The site on this target, a DUF3168 domain-containing protein from Amycolatopsis, poses a mixed chemical problem. Aromatic and aliphatic side chains lie across its strands and neighbouring loops, interspersed with histidines, small polar residues and carboxylates. A binder has to cover the nonpolar surface while accommodating polar groups that would otherwise face water. All structures and outcomes here are computed, with each effect taken from a comparison of predicted interfaces rather than from measurement.

The target sequence: MLVKTLALHLASLGLVRYPPGAPGDVPPCHVVDMPDKPATAVCVYPRTSFPPDDDLSGYEWPELQVIVRTATDAGHEAGWVLAERIRLALRDTAEVTWAAGTAHVRHVFTCDANESSPLELEPQAGRRRWSVSFQIHLLTEVPAP

The starting design, a 63-residue minibinder: NYYYKGLSKEERMKVAIEKIEKVYKALVRYIGENPEKFSEERIKSIFSKFLEHAKKRLEKALN

The binder meets the target mainly through two helices. The first runs over target D112, T110, F109 and E95, and the second lies along target S57, Y59 and W61. Every substitution is in the binder, and each round is built on and compared with the running best, initially the starting design.

Round 1 makes L27S/I46E, and predicted affinity falls sharply. In the starting design, L27 on the first helix rests against target Y59 and F109, while I46 on the second meets target S57, Y59 and L139. The variant cannot be placed reliably on the target. Shrinking one hydrophobic side chain and charging the other probably disrupts a shared nonpolar patch, though their separate costs are unknown.

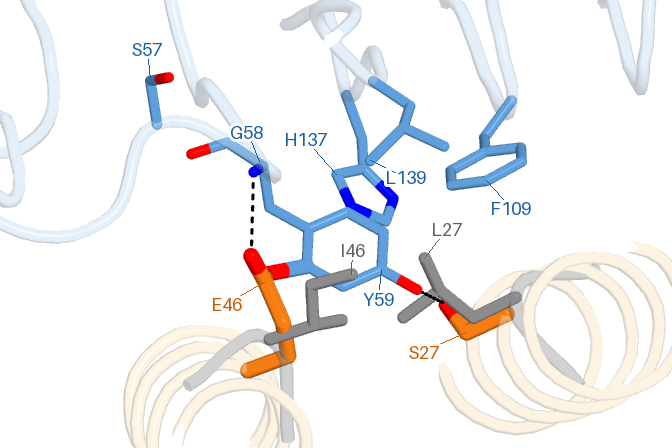
L27S and I46E near target Y59, F109 and L139, with old side chains in gray, new ones in orange and target residues in blue. In every panel, a dashed line is a polar contact in that particular model; a bond that most other predictions lack is treated as absent in the text.

Round 2 tries Y3L/E36Q, and predicted binding is essentially unchanged. Neither of these loop positions has a steady target contact in the starting design. L3 only grazes target N114 and Q36 still has no partner, so there is little to gain or lose. The starting design stays.

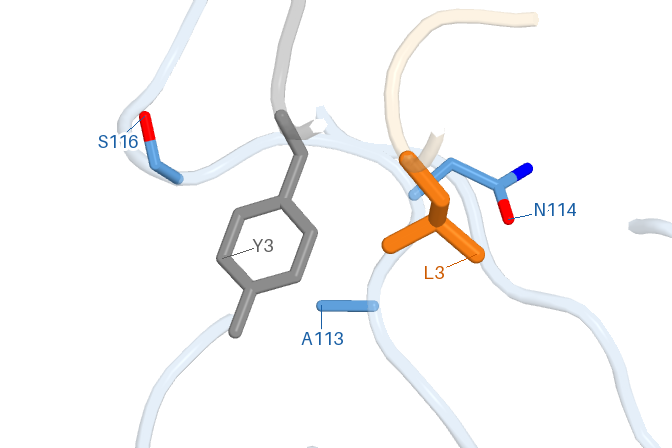
Y3L beside target A113, N114 and S116.

In round 3, E36K/R42S gives a poorer predicted binder. Position 36 remains out of contact despite its charge reversal. R42, on the second helix, hydrogen-bonds to the backbone of target S57 and lies against target V142, whereas serine only brushes target L56 and S57. The loss of arginine's reach is the likelier cause.

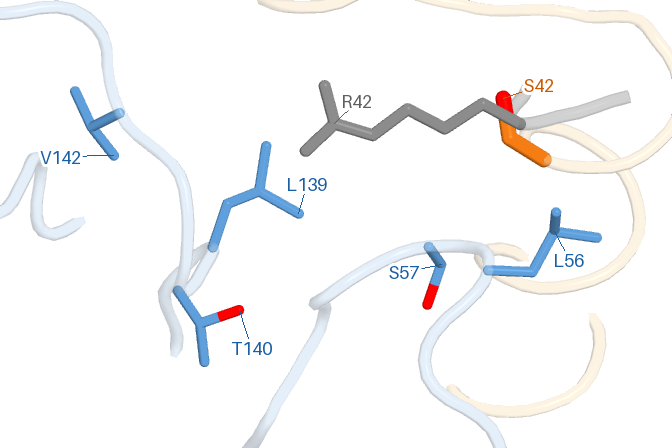
R42S among target L56, S57 and V142.

Round 4 introduces F38M/K49F, which is predicted to bind worse. F38, in the loop between the helices, covers target L139. K49, on the second helix, lies along target Y59 and W61, forms a salt bridge with target D55 and hydrogen-bonds to the Y59 backbone. Phenylalanine can make neither polar interaction, which may matter, but the variant's placement is too uncertain to divide the blame.

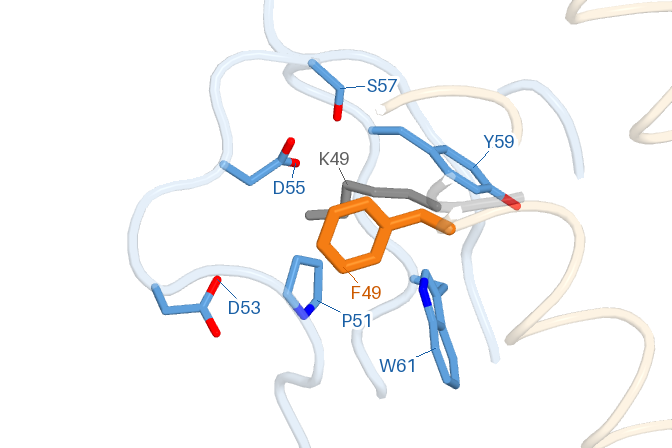
K49F with target D55, Y59 and W61.

With K19N/Y30R in round 5, predicted binding is much weaker. Both positions are on the first helix, where K19 pairs with target D112 and Y30 lies over target H107, F109 and L139. No dependable binding arrangement emerges. The pair removes a complementary charge and puts a cation on a largely nonpolar surface, and either could be costly.

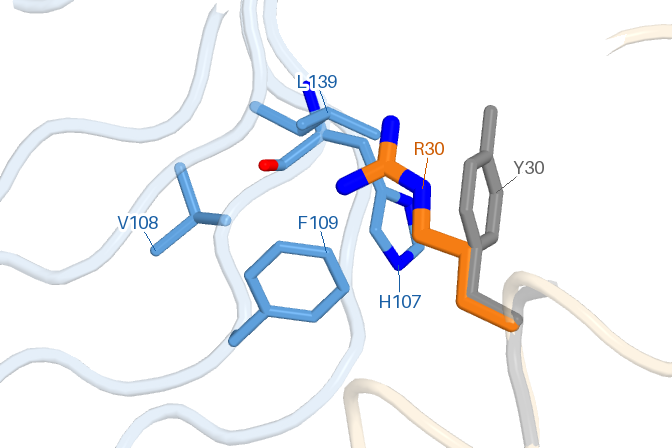
Y30R near target H107, F109 and L139, with the variant laid onto the earlier design's pose.

Round 6 makes K19R/S45D, and predicted affinity rises greatly. R19 rests against target D112, though without the salt bridge that lysine made. On the second helix, S45 simply touches target S57, while D45 hydrogen-bonds to both its side chain and its backbone and also meets target L56. The gain comes even though D45 approaches the like-charged target D55 and binder K49 loses its bond to the target Y59 backbone. A firmer hold on this loop is one plausible reason, but neither substitution is tested alone. Both are carried into the new running best.

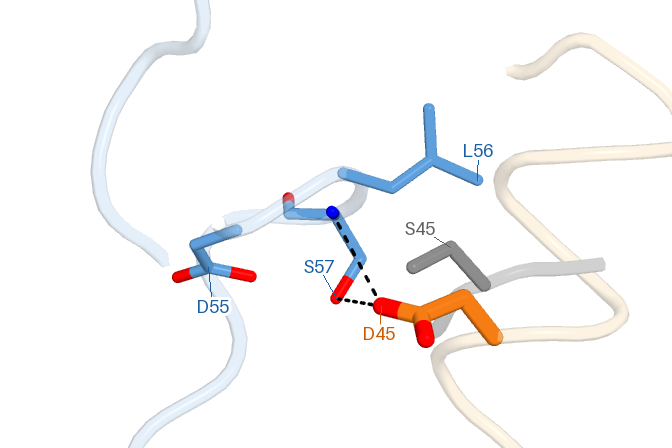
S45D against target D55, L56 and S57.

Round 7 brings Y3N/K22R, which is predicted to destabilize the complex. In the running best, Y3 now makes a backbone-to-backbone hydrogen bond with target N114, and asparagine keeps it. K22, on the first helix, lies against target T110 and forms a salt bridge with target D112. Arginine retains these and adds hydrogen bonds to the backbone of target D92 and T93, while binder N1 also gains bonds. Elsewhere, binder R42 loses a bond to the target T140 backbone and binder D45 leaves target L56. The new contacts may come at the expense of the second helix's fit.

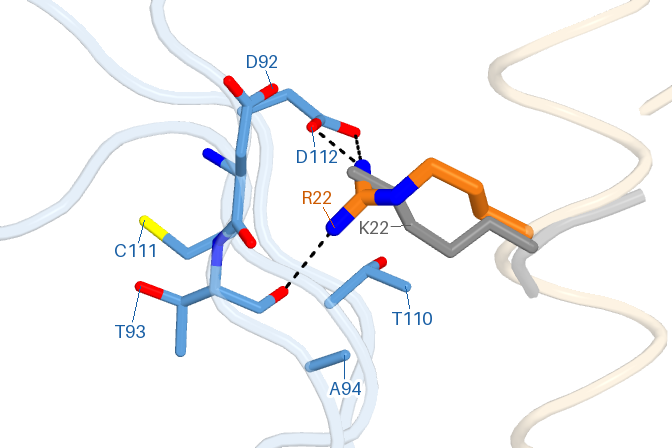
K22R near target D92, T93, T110 and D112.

In round 8, R19K/K22R is predicted to bind far worse. K19 touches target D112 as arginine does. R22 again reaches the backbone of target D92 and T93 and now forms salt bridges with both D92 and D112, but it leaves target T110, and binder D45 again loses target L56. The contacts do not explain so large a drop. Taken with round 7, the result suggests a preference for arginine at 19 and lysine at 22.

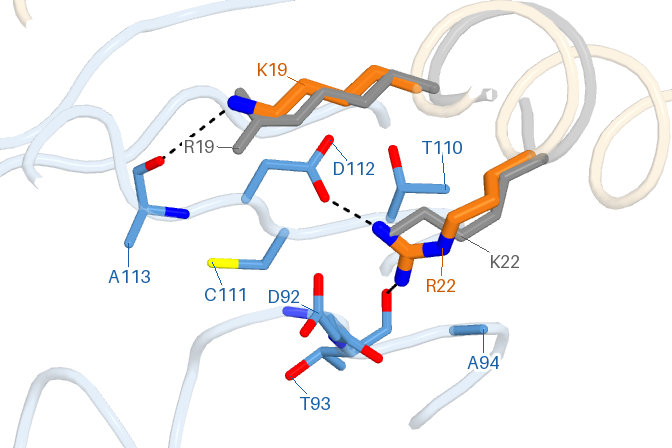
R19K and K22R with target D92, T110 and D112.

Round 9 tests R19Q/K22L, and the result is a much poorer predicted binder. Q19 still meets target D112 and L22 still meets target T110, but the salt bridge from position 22 disappears. With both side chains neutral, this acidic part of the site loses its nearby positive charge, which contact alone apparently cannot replace.

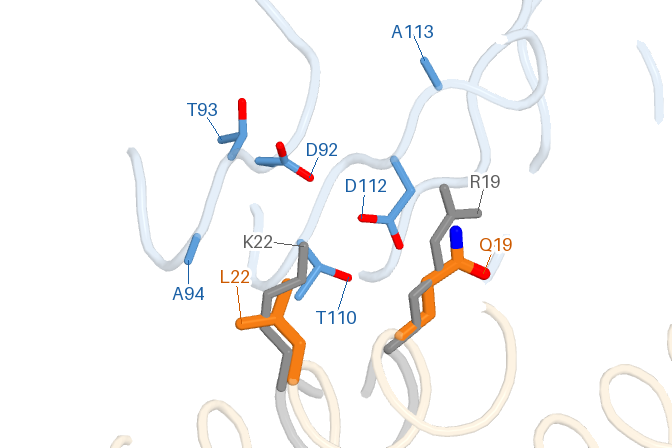
R19Q and K22L with target T110 and D112.

Round 10 makes A26L/D45N, and predicted affinity holds about level. On the first helix, leucine meets target E95 and F109 just as alanine does. N45 gives up the hydrogen bonds to target S57 and is barely in contact, but it also removes the like-charge approach to target D55, and binder K49 regains its bond to the target Y59 backbone. These changes may offset one another, which cautions against crediting D45 alone for round 6. The running best stands.

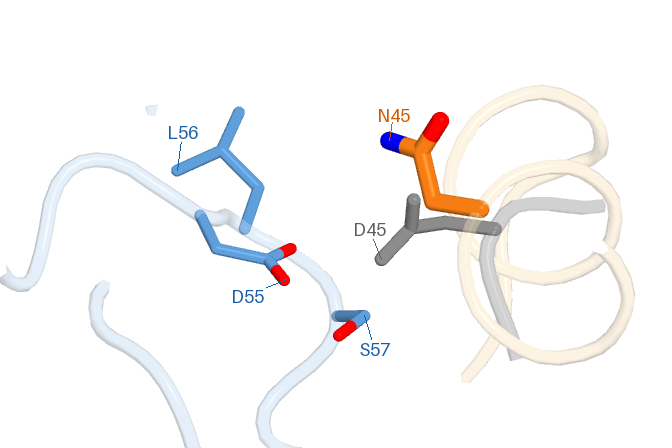
D45N beside target D55, L56 and S57.

In round 11, L27I/H53E is predicted to stabilize the complex substantially. Isoleucine keeps leucine's partners, target Y59 and F109, with a different branching. On the second helix, H53 touches target W61 and hydrogen-bonds to target H137, whereas E53 leaves H137 and both rests against W61 and hydrogen-bonds to it. A carboxylate is a good acceptor for the indole NH, which may explain the gain, although a closer fit at 27 could also contribute. The pair joins the running best.

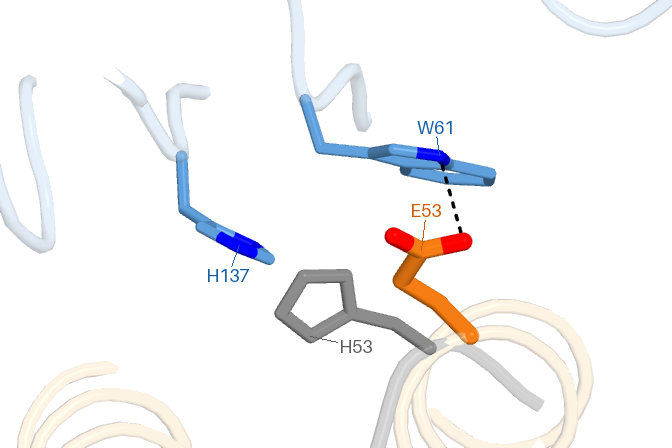
H53E with target W61 and H137.

Round 12 tries E41D/I46L, with no appreciable change in predicted binding. Both positions are on the second helix. Either acid at 41 only skims target L56, and leucine at 46 meets target S57 and Y59 as isoleucine does. Position 46 seems indifferent to this difference in branching, and the running best is retained.

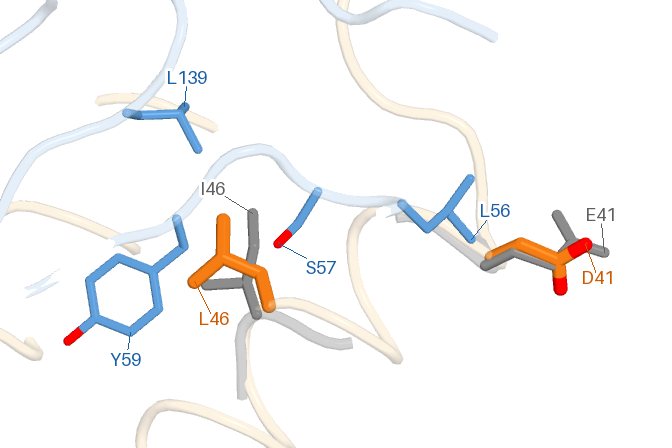
E41D and I46L near target L56, S57 and Y59.

With K22M/R42M in round 13, predicted affinity falls. M22 loses the salt bridge to target D112 and hardly reaches target T110. M42 stays against target S57 but loses contact with target L139 and arginine's hydrogen bonds to the backbone of target S57 and T140. Binder R57 also shifts from target Q135 to H137. Methionine offers length without charge or hydrogen-bond donors, so the outcome fits rounds 3 and 9 in suggesting that the basic tips matter.

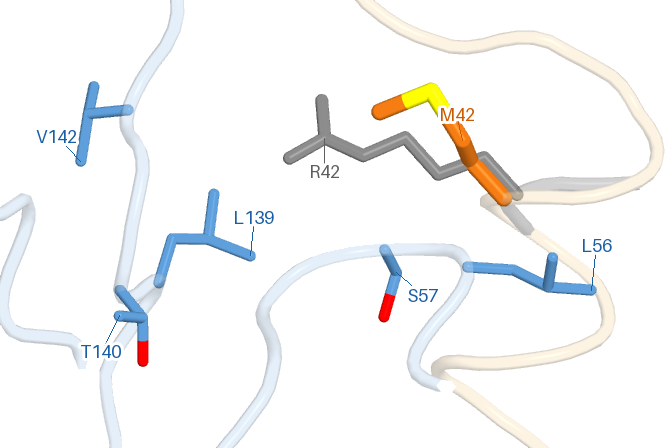
R42M among target S57, L139 and T140.

Round 14 introduces E41W/I46M, which is predicted to bind about as well as the running best. Tryptophan finds no steady partner, losing even the faint contact of E41 with target L56. M46 keeps target S57 and trades target Y59 for F109 and L139. Another hydrophobic side chain evidently serves at 46, but there is no gain to carry forward.

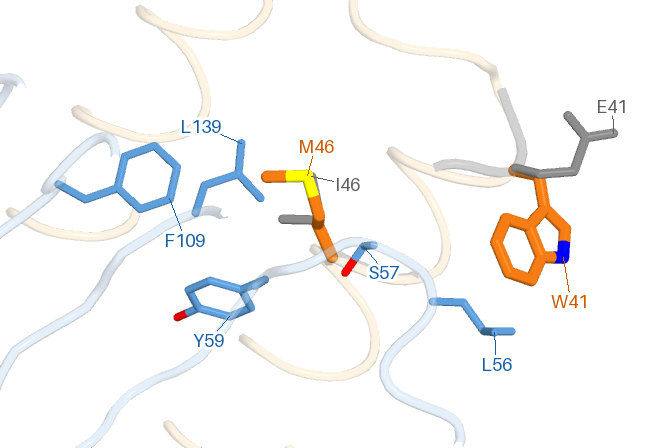
E41W and I46M near target L56, Y59, F109 and L139.

In round 15, Y3F/E53D leaves predicted affinity much where it was. F3 keeps the backbone bond to target N114, though it no longer lies against that residue. D53 preserves the contact and hydrogen bond with target W61 and adds a bond to target H137, while binder K22 loses its salt bridge to target D112. Either acid appears to suit position 53, and the running best keeps Y3 and E53.

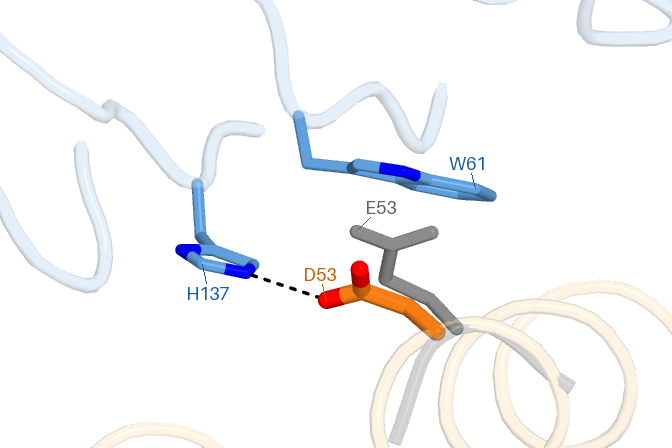
E53D with target W61 and H137.

Round 16 makes Y30Q/F50Q, and the variant is predicted to bind much worse. In the running best, Y30 covers target H107, F109 and L139 and hydrogen-bonds to target E141, while F50 on the second helix rests against target Y59. With glutamines, the binder has no trustworthy position on the target. Flexible amides probably cannot replace the broad nonpolar faces of the rings. This is consistent with round 5, though Y30 is changed alongside another residue both times.

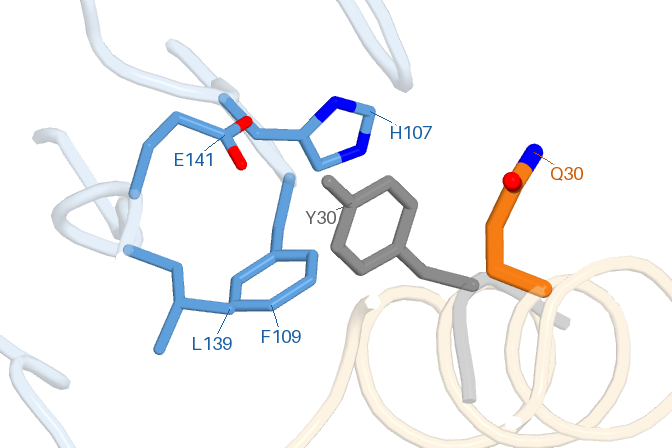
Y30Q near target H107, F109, L139 and E141, with the variant laid onto the earlier design's pose.

Round 17 tests Y2W/I46L, and predicted binding is about the same. Y2, in the N-terminal loop, lies against target E115 and L119, whereas tryptophan makes only glancing contacts with target E63, N114, E115 and S133. L46 again keeps target S57 and Y59. The tolerance suggests that the exact fit at position 2 matters little, and neither substitution is kept.

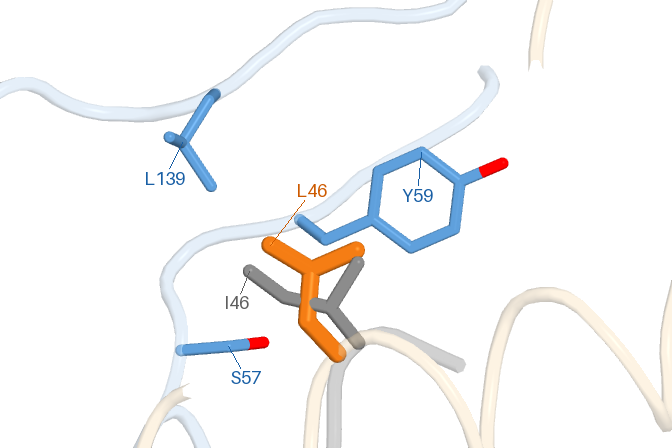
I46L with target S57, Y59 and L139.

In round 18, E36F/K49R makes predicted binding weaker. E36 has only a marginal contact with target P145, and phenylalanine has no steady one. R49 still lies along target Y59 and W61 and reaches target P52, but it loses the hydrogen bond that K49 now makes to target S57. Together with round 4, this suggests that lysine's compact amino group suits this spot better than a bulkier end.

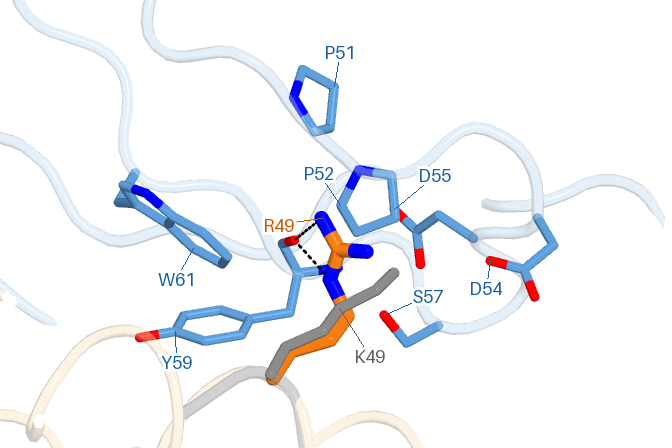
K49R among target P52, S57, Y59 and W61.

The best design overall is the one from round 11, which carries K19R/L27I/S45D/H53E. It is a far better predicted binder than the starting design, and its interface is modelled with confidence. In this complex, binder R19 and K22 both form salt bridges with target D112.

The final sequence: NYYYKGLSKEERMKVAIERIEKVYKAIVRYIGENPEKFSEERIKDIFSKFLEEAKKRLEKALN

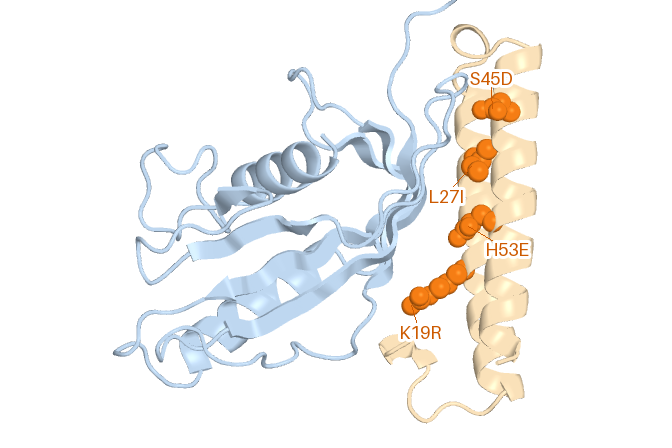
The whole final complex, with the target in pale blue, the binder in pale orange and the side chains that differ from the start as orange spheres.

The predictions favor a hydrophobic centre bordered by well-placed polar groups, with the caveat that every substitution was tested in a pair. Target Y59, F109 and L139 are best covered by an aliphatic side chain at binder position 27, aromatic rings at 30 and 50, and isoleucine, leucine or methionine at 46. Binder V23 and F38 extend this surface, and R29 pairs with target E95, though their individual worth is untested.

Around that centre, the predictions favor arginine at 19 and lysine at 22 facing target D112, arginine at 42 reaching the backbone of target S57 and T140, and lysine at 49 along target Y59 and W61. They also favor an acid at 53 to accept a hydrogen bond from target W61. Aspartate at 45 fits target S57, although asparagine is tolerated alongside A26L. Positions 2, 3, 36 and 41 show little promise as sources of predicted affinity.

The changes to avoid are polar or charged replacements in the hydrophobic centre and removal of the basic groups at 19, 22 and 42. Lysine and arginine should not be treated as interchangeable here, and added contacts are no guarantee of stronger predicted binding.